The target is a HicA family toxin from a type II toxin-antitoxin system. The site of interest combines a strand, a helix and nearby loops, and the binder is an antibody Fv.

Target sequence: MRLTPVSRSDLIERLRVLGWQGPFPGRKHQHMAKGNIQLTIPNPHGGREIGVNLLQIILKEAGISRDEWLSRR

Starting design: VH: EVQLVQSGAEVKKPGASVKVSCKASGYTFTSYTIHWVRQAPGQGLEWIGGILIEYEALVYRRKFQGRVTMTADTSTSTVYMELSSLRSEDTAVYYCARRADGGGLDVWGQGTLVTVSS VL: DVQVTQSPSSLSASVGDRVTITCRSSQSLLNSDGKNLLSWYLHKPGKAPQLLIYEASSRASGVPDRFSGSGSGTDFTLTISSLQPEDFATYYCMQYYGSPLTFGQGTKVEIK

Computed backbone of the complex, before any changes:
Amino acid sequence: MRLTPVSRSDLIERLRVLGWQGPFPGRKHQHMAKGNIQLTIPNPHGGREIGVNLLQIILKEAGISRDEWLSRR
Amino acid sequence: EVQLVQSGAEVKKPGASVKVSCKASGYTFTSYTIHWVRQAPGQGLEWIGGILIEYEALVYRRKFQGRVTMTADTSTSTVYMELSSLRSEDTAVYYCARRADGGGLDVWGQGTLVTVSS
Amino acid sequence: DVQVTQSPSSLSASVGDRVTITCRSSQSLLNSDGKNLLSWYLHKPGKAPQLLIYEASSRASGVPDRFSGSGSGTDFTLTISSLQPEDFATYYCMQYYGSPLTFGQGTKVEIK
């Protein structure tokens, strides 16, 4: 199954399901944390969704597989 | 042709901050993430974090929370890493590196020695 | 964190020798696309690290074919088929399956 765009709130909720904590306040962006890493959460202008290209990069850099992401809706 | 060129060596006192630059050339700057890796004397390589340039989104090791910031200037194709509240154990060579589509760090800067001493 | 451990920590070899270095991961690095997310680097004092191998077995651009990578899952090997004078260096594996990215402790290859 392929990735689809997600809202910022859906990104946060799904990260929580995957064991991420937050969001926490930060300088420019809020962030979430799991174990020994932190990830800043994008805030798209105008309430736009987070597109597939950005989502792919976020998941890759956070160490979340596509299968893990799609199975934890 | 693809190059990352870093700023020069720094000598700092404990409690100060350092800002290291990494200028990219030879590729589409916003298409790749830039990562920072350091090596303390006599030790191995340690990943610090990375930046998703177009969105200034960061992923980084929690041990650096509150002390590390990464920014990008797309007009100059330059990434910056700032490390604050320096300690003697922060003495290291700091590298920037591009993360390739295959996931490895395929292009590295020449390194920036940061020495923290009282 | 996903940890990777190299063996040996150091070795002595002569020009022309075949050298093997192993990297063992605390969990499988094989992703759903069938790719092993492990890379190998060469690092000489005073120089930047150089990518040799990515995806466990793919040689990076410009890397001589005496360097090869093999393995899958948790066990990986870098082989130098005939050691050259420029190959005396420290070698690192890095996993990029998980975050944080983590390096092995390094293997120093020294002239005998």
């Amino acid at each position: 199954m392929r990735l689809t765009p997600v809202s910022r709130s859906d990104l946060i909720e799904r990260l929580r399901v995957l064991g991420w904590q937050g969001p926490f306040p930060g300088r420019k962006h809020q962030h979430m944390a799991k174990g020994n890493i932190q990830l800043t959460i994008p805030n798209p202008h105008g309430g736009r969704e987070i597109g597939v290209n950005l989502l792919q990069i976020i998941l890759k850099e956070a160490g979340i597989s596509r299968d893990e992401w799609l199975s934890r809706r | 042709e693809v190059q990352l060129v870093q700023s020069g060596a720094e000598v700092k006192k404990p409690g100060a901050s350092v800002k290291v630059s990494c200028k990219a050339s030879g590729y589409t700057f916003t298409s790749y993430t830039i990562h920072w890796v350091r090596q303390a004397p006599g030790q191995g390589l340690e990943w610090i974090g990375g930046i998703l340039i177009e969105y200034e989104a960061l992923v980084y090791r929690r041990k650096f929370q509150g002390r590390v910031t990464m920014t990008a200037d797309t007009s100059t194709s330059t990434v910056y890493m700032e490390l604050s509240s320096l300690r003697s154990e922060d003495t290291a060579v700091y590298y920037c590196a591009r993360r390739a589509d295959g996931g490895g760090l395929d292009v590295w800067g020449q390194g920036t020695l940061v020495t923290v001493s009282s | 964190d996903v940890q990777v451990t190299q063996s040996p920590s150091s070795l002595s070899a002569s020009v022309g020798d075949r050298v093997t270095i192993t990297c063992r991961s605390s969990q499988s690095l094989l992703n759903s696309d069938g790719k092993n997310l492990l890379s190998w680097y060469l690092h000489k004092p005073g120089k930047a690290p150089q990518l040799l191998i990515y995806e466990a077995s793919s040689r990076a651009s410009g890397v001589p074919d005496r360097f090869s990578g093999s393995g899958s899952g948790t066990d990986f090997t870098l082989t130098i088929s005939s050691l050259q004078p420029e190959d005396f260096a420290t070698y690192y594996c890095m996993q990029y399956y998980g975050s944080p990215l983590t390096f092995g402790q390094g293997t120093k290859v020294e002239i005998k």

Every structure and binding outcome here comes from computation, not from experiment. Binder residues carry H: for the heavy chain or L: for the light chain, and target residues have no prefix. Numbering runs sequentially along each chain and follows no antibody scheme.

In the starting design, H:L58 and H:Y60 form backbone hydrogen bonds with T40 and Q38 of the target strand. On the helix, E61 receives hydrogen bonds from H:T33 and H:H35 and forms a salt bridge with H:R99. CDR-L3 lies against I37 and A62. Each candidate makes one swap in the best design so far and is compared with it.

## Candidate 1: H:L52I

We begin with H:L52I, in CDR-H2. Predicted verdict: a large gain.

Both leucine and isoleucine rest against I57, I58 and E61 on the target helix. Elsewhere, H:V59 now reaches I37, while H:L58 loses its packing against T40 and H:A100 its backbone hydrogen bond to K60. Isoleucine branches closer to the backbone and may fit this largely hydrophobic surface better, but the contacts do not explain the size of the gain. The swap is carried forward.

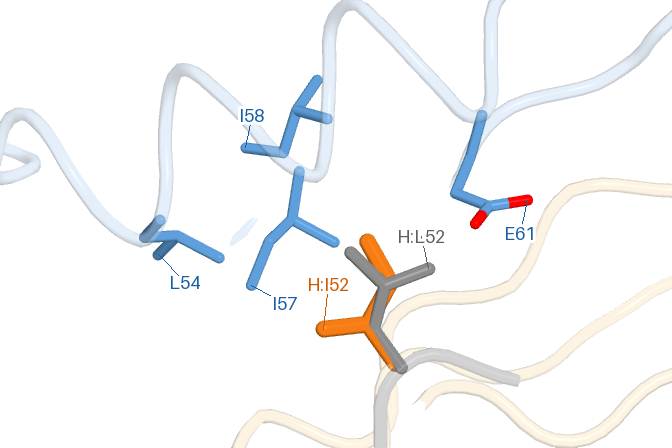
H:L52I beside L54, I57, I58 and E61, with the old side chain gray, the new one orange and target residues blue. These views use one predicted model apiece and draw its polar contacts as dashes; some don't hold up in repeat predictions, and the text doesn't count them.

## Candidate 2: L:S99T

The binder is changed by L:S99T, in CDR-L3. What follows for predicted binding is impairment.

Serine touches I37 and A62 and hydrogen-bonds to the backbone of E61. Threonine keeps that bond and adds one to the backbone of G63, but loses A62. H:V59 also leaves I37, while H:E56 gains a salt bridge with K28. The extra methyl group may disturb a close fit, so serine stays.

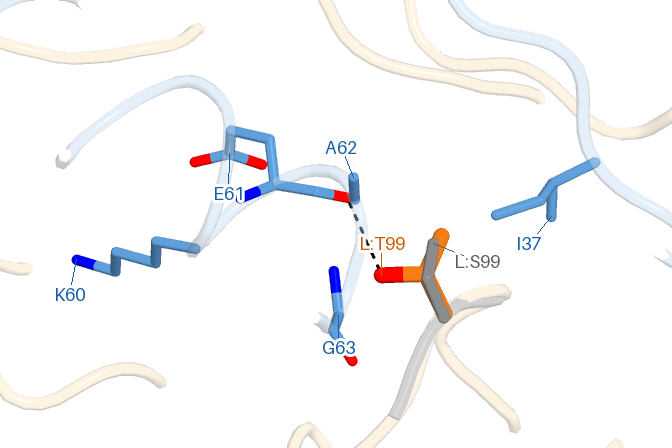
L:S99T with target residues I37, E61, A62 and G63.

## Candidate 3: L:S99L

As long as L:S99L is included, the binder is expected to fall far short of the best design so far.

Leucine still meets I37 and A62, but it has no hydroxyl, and the bond to the E61 backbone disappears. Although the heavy chain gains contacts with K28, T40 and K60, both H:V59 and H:R99 lose their packing against E61. A bulky group here probably unsettles its surroundings.

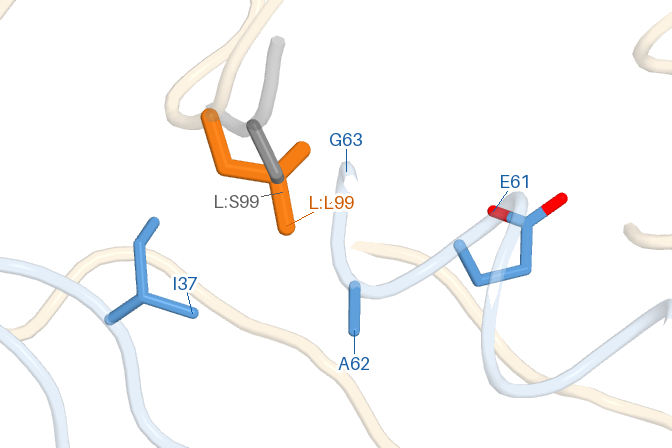
L:S99L near I37, E61, A62 and G63 of the target.

## Candidate 4: H:R99L

Should H:R99L be adopted in CDR-H3, the target is predicted to be held far more weakly.

Arginine lies along K60 and E61 and pairs its charge with E61, despite the positive K60 close by. Leucine is shorter and neutral. The variant cannot be placed reliably on the target, so its contacts are unknown, but loss of the salt bridge is a plausible cause.

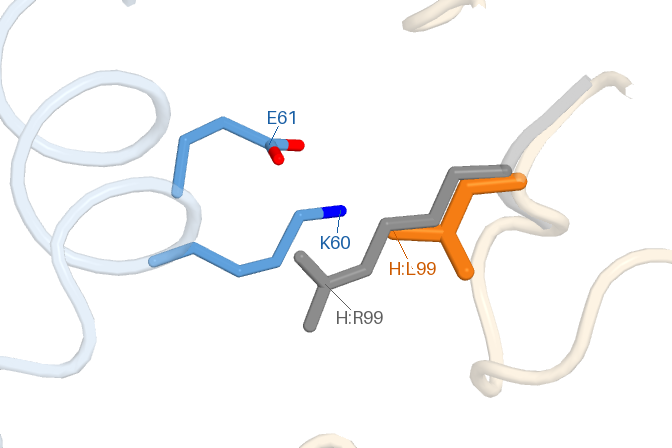
H:R99L laid onto the earlier design's pose, with target residues K60 and E61.

## Candidate 5: L:S99V

Change: L:S99V. Effect on the binder's modelled hold on the target: looser.

Valine preserves the contacts with I37 and A62 but cannot make serine's hydrogen bond. H:V59 loses I37, and new backbone hydrogen bonds from H:A100 and H:D101 to K60 do not compensate. Since threonine keeps the bond to E61 and also falls behind, shape probably matters alongside the hydroxyl.

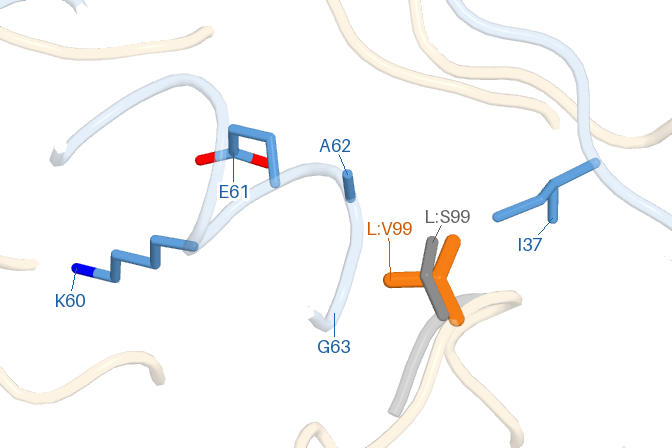
L:S99V among target residues I37, K60, E61, A62 and G63.

## Candidate 6: H:Y55L

Next comes H:Y55L, in CDR-H2. Predicted verdict: a gain.

Tyrosine contacts only L54 of the target, whereas leucine meets P42, L54 and I58. In addition, H:E54 settles against L54 and H:L58 against T40. The smaller, aliphatic side chain seems better suited to the hydrophobic patch where the target's loop and helix meet. H:Y55L joins H:L52I in the best design so far.

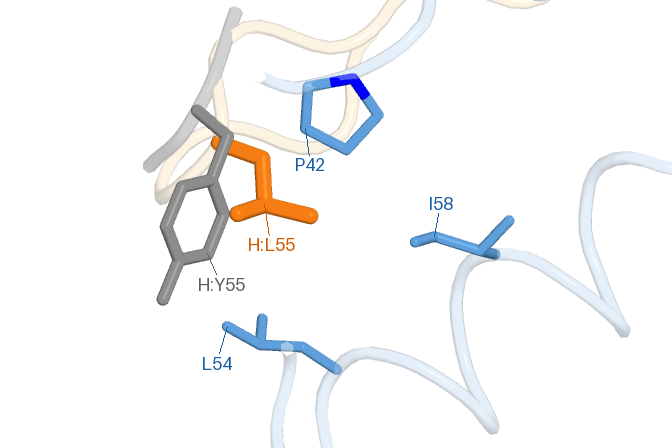
H:Y55L with target residues P42, L54 and I58.

## Candidate 7: L:P100L

The swap L:P100L alters CDR-L3, and what follows is a large impairment of predicted binding.

Leucine touches I37 just as proline does, but the neighbouring L:S99 loses its hydrogen bond to the E61 backbone. L:D33 also comes near the like-charged D67. A new salt bridge from H:D101 to K60 and a hydrogen bond from L:S32 to S65 are not enough to offset the damage. Proline restricts the backbone and may hold this loop in a useful shape.

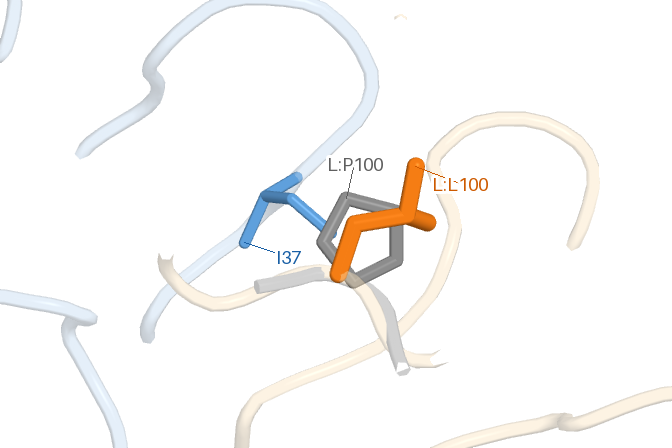
L:P100L next to target residue I37.

## Candidate 8: L:S99D

With L:S99D included, the binder is predicted to underperform the best design so far by a wide margin.

Aspartate retains I37 but gives up both A62 and the bond to the E61 backbone. H:R99 loses its packing against E61, although L:S32 picks up D67. A carboxylate cannot donate a hydrogen bond as serine can, and its charge is probably unwelcome near E61.

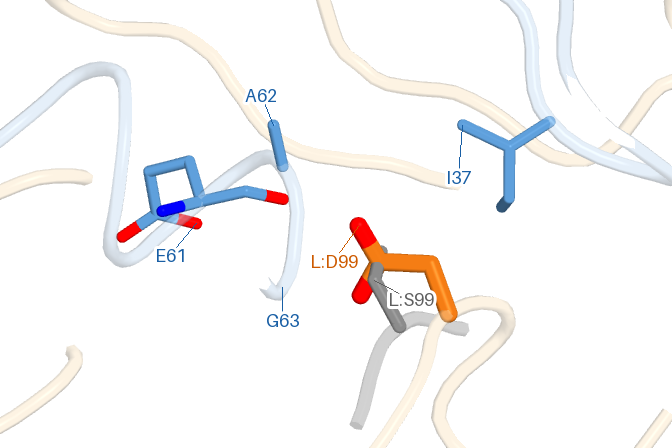
L:S99D alongside target residues I37, E61, A62 and G63.

## Candidate 9: L:P100E

Should L:P100E be adopted, the target is expected to be held more weakly.

Glutamate maintains the I37 contact and adds a hydrogen bond to N36. However, H:V59 and H:R99 no longer fit closely against E61, and L:D33 again approaches D67. The added bond may explain why glutamate costs less than leucine, yet both results suggest that proline does more than touch I37.

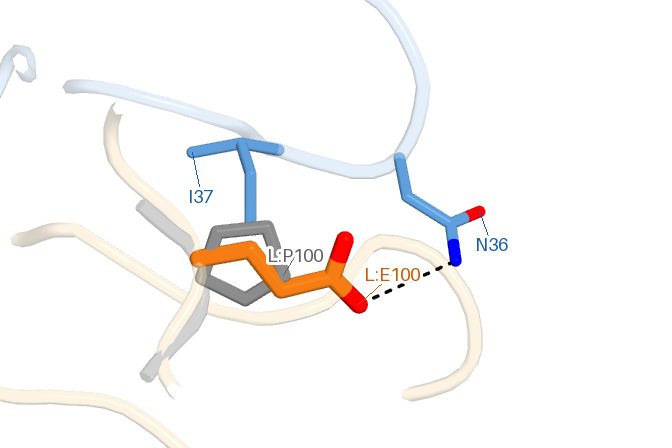
L:P100E with target residues N36 and I37.

## Candidate 10: H:R99W

Change: H:R99W. Effect on the predicted hold: far looser.

Tryptophan offers plenty of surface but no positive charge to replace arginine's salt bridge with E61. As with leucine, no dependable model of the complex emerges. Losses with both an aliphatic and an aromatic replacement suggest that bulk cannot stand in for the charge.

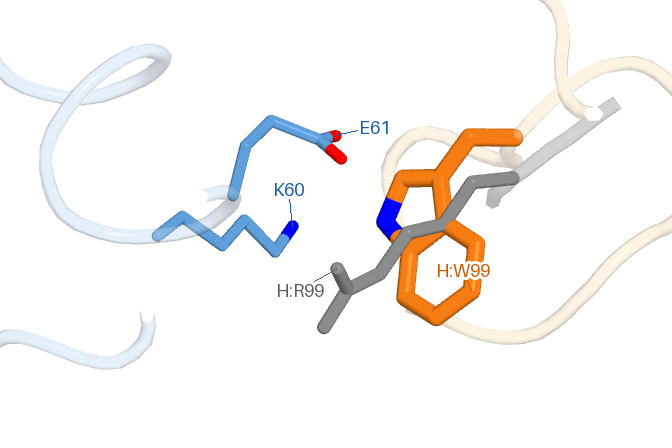
H:R99W with target residues K60 and E61.

## Candidate 11: L:S99I

Now consider L:S99I. Computed verdict: a large loss.

Isoleucine touches I37, E61 and A62, but serine's hydrogen bond is gone, and so is the packing of H:R99 against E61. Isoleucine is just one carbon larger than valine and costs more, which is consistent with limited room at this position.

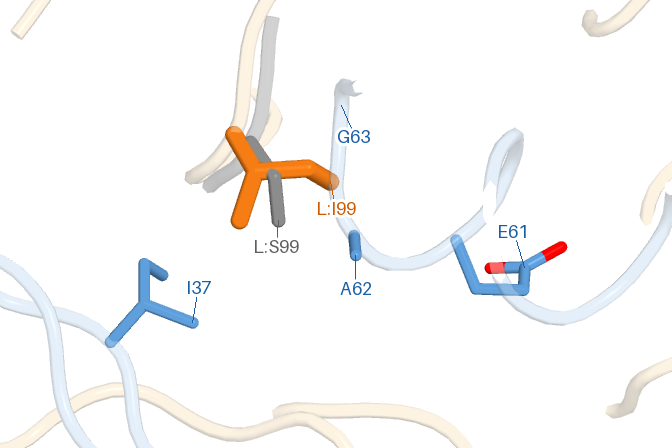
L:S99I beside I37, E61, A62 and G63 of the target.

## Candidate 12: L:G98Q

The binder is changed by L:G98Q, in CDR-L3. Predicted binding is severely impaired.

Glycine only grazes G63, and glutamine does no more. Next door, L:S99 loses A62, while H:D101 gains a backbone hydrogen bond to K60. These small shifts do not account for so large a loss. Glycine may permit a loop conformation that glutamine adopts poorly.

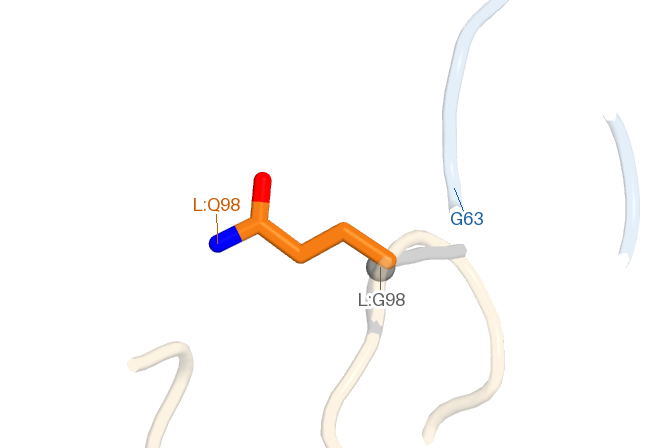
L:G98Q near target residue G63.

## Candidate 13: H:V59Y

As long as CDR-H2 carries H:V59Y, the binder is expected to trail far behind the best design so far.

Valine sits against I37 and E61. Tyrosine leaves I37, contacts L39, I58, E61 and A62, and hydrogen-bonds to the backbone of I58. The richer set of contacts does not explain the outcome. Perhaps the ring is too large to lodge between the target's strand and helix without strain.

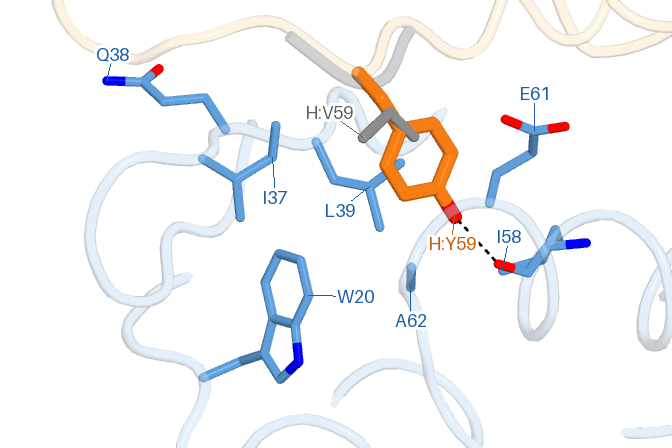
H:V59Y among target residues I37, L39, I58, E61 and A62.

## Candidate 14: L:S99E

If L:S99E is adopted, the prediction is a much weaker hold on the target.

The modelled binding arrangement is too uncertain to show what becomes of serine's contacts with I37, E61 and A62. By analogy with aspartate, a larger, negatively charged side chain probably suits this narrow spot near E61 poorly.

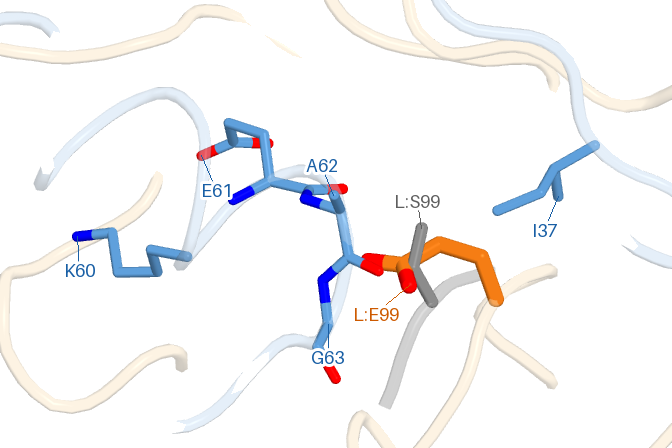
L:S99E with target residues I37, K60, E61, A62 and G63.

## Candidate 15: H:A57I

Change: H:A57I, in CDR-H2. Effect on the binder's predicted hold: tighter.

Alanine makes only glancing contact with T40, while isoleucine extends to P42, L54 and I58. H:L55 gives up L54 and I58, keeps P42 and gains P44. The two binder side chains appear to share the hydrophobic patch and cover more of it together. The swap is kept.

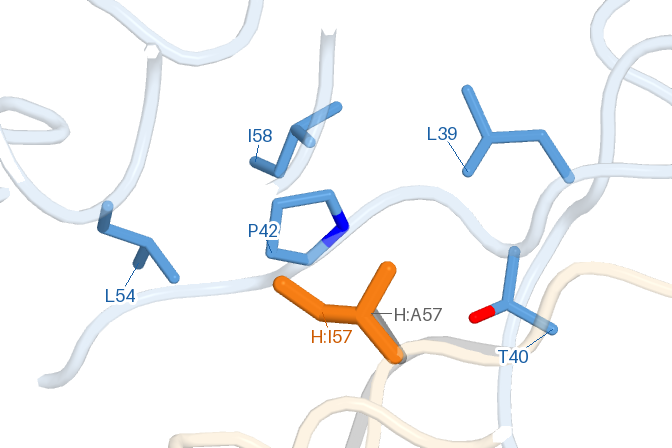
H:A57I with target residues T40, P42, L54 and I58.

## What the target wants from a binder

The best design overall is candidate 15, which combines H:L52I, H:Y55L and H:A57I. It is predicted to bind far better than the starting design, and its interface is modelled with confidence.

Final design: VH: EVQLVQSGAEVKKPGASVKVSCKASGYTFTSYTIHWVRQAPGQGLEWIGGIIIELEILVYRRKFQGRVTMTADTSTSTVYMELSSLRSEDTAVYYCARRADGGGLDVWGQGTLVTVSS VL: DVQVTQSPSSLSASVGDRVTITCRSSQSLLNSDGKNLLSWYLHKPGKAPQLLIYEASSRASGVPDRFSGSGSGTDFTLTISSLQPEDFATYYCMQYYGSPLTFGQGTKVEIK

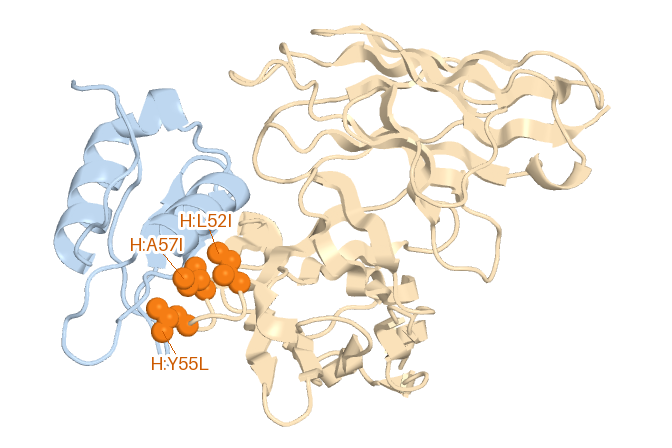
The whole final complex, with the target pale blue, the binder pale orange and the side chains that differ from the start as orange spheres.

The predictions favor branched aliphatic side chains in CDR-H2: isoleucine at H:52 against I57 and I58, leucine at H:55 against P42 and P44, and isoleucine at H:57 against P42, L54 and I58. At H:59, they prefer compact valine to tyrosine.

Around E61, they favor arginine at H:99 for its salt bridge, accompanied by hydrogen bonds from H:T33 and H:H35. Backbone pairing of H:L58, H:Y60 and H:R62 with T40, Q38 and N36 extends the interface along the strand and loop. Of these positions, only H:99 is tested by a swap.

In CDR-L3, they favor glycine at L:98, a small hydrogen-bonding serine at L:99 and proline at L:100. The choices to avoid, on these predictions, are larger or acidic side chains in that stretch, hydrophobic replacements for H:R99, and swaps that add contacts at the apparent expense of fit.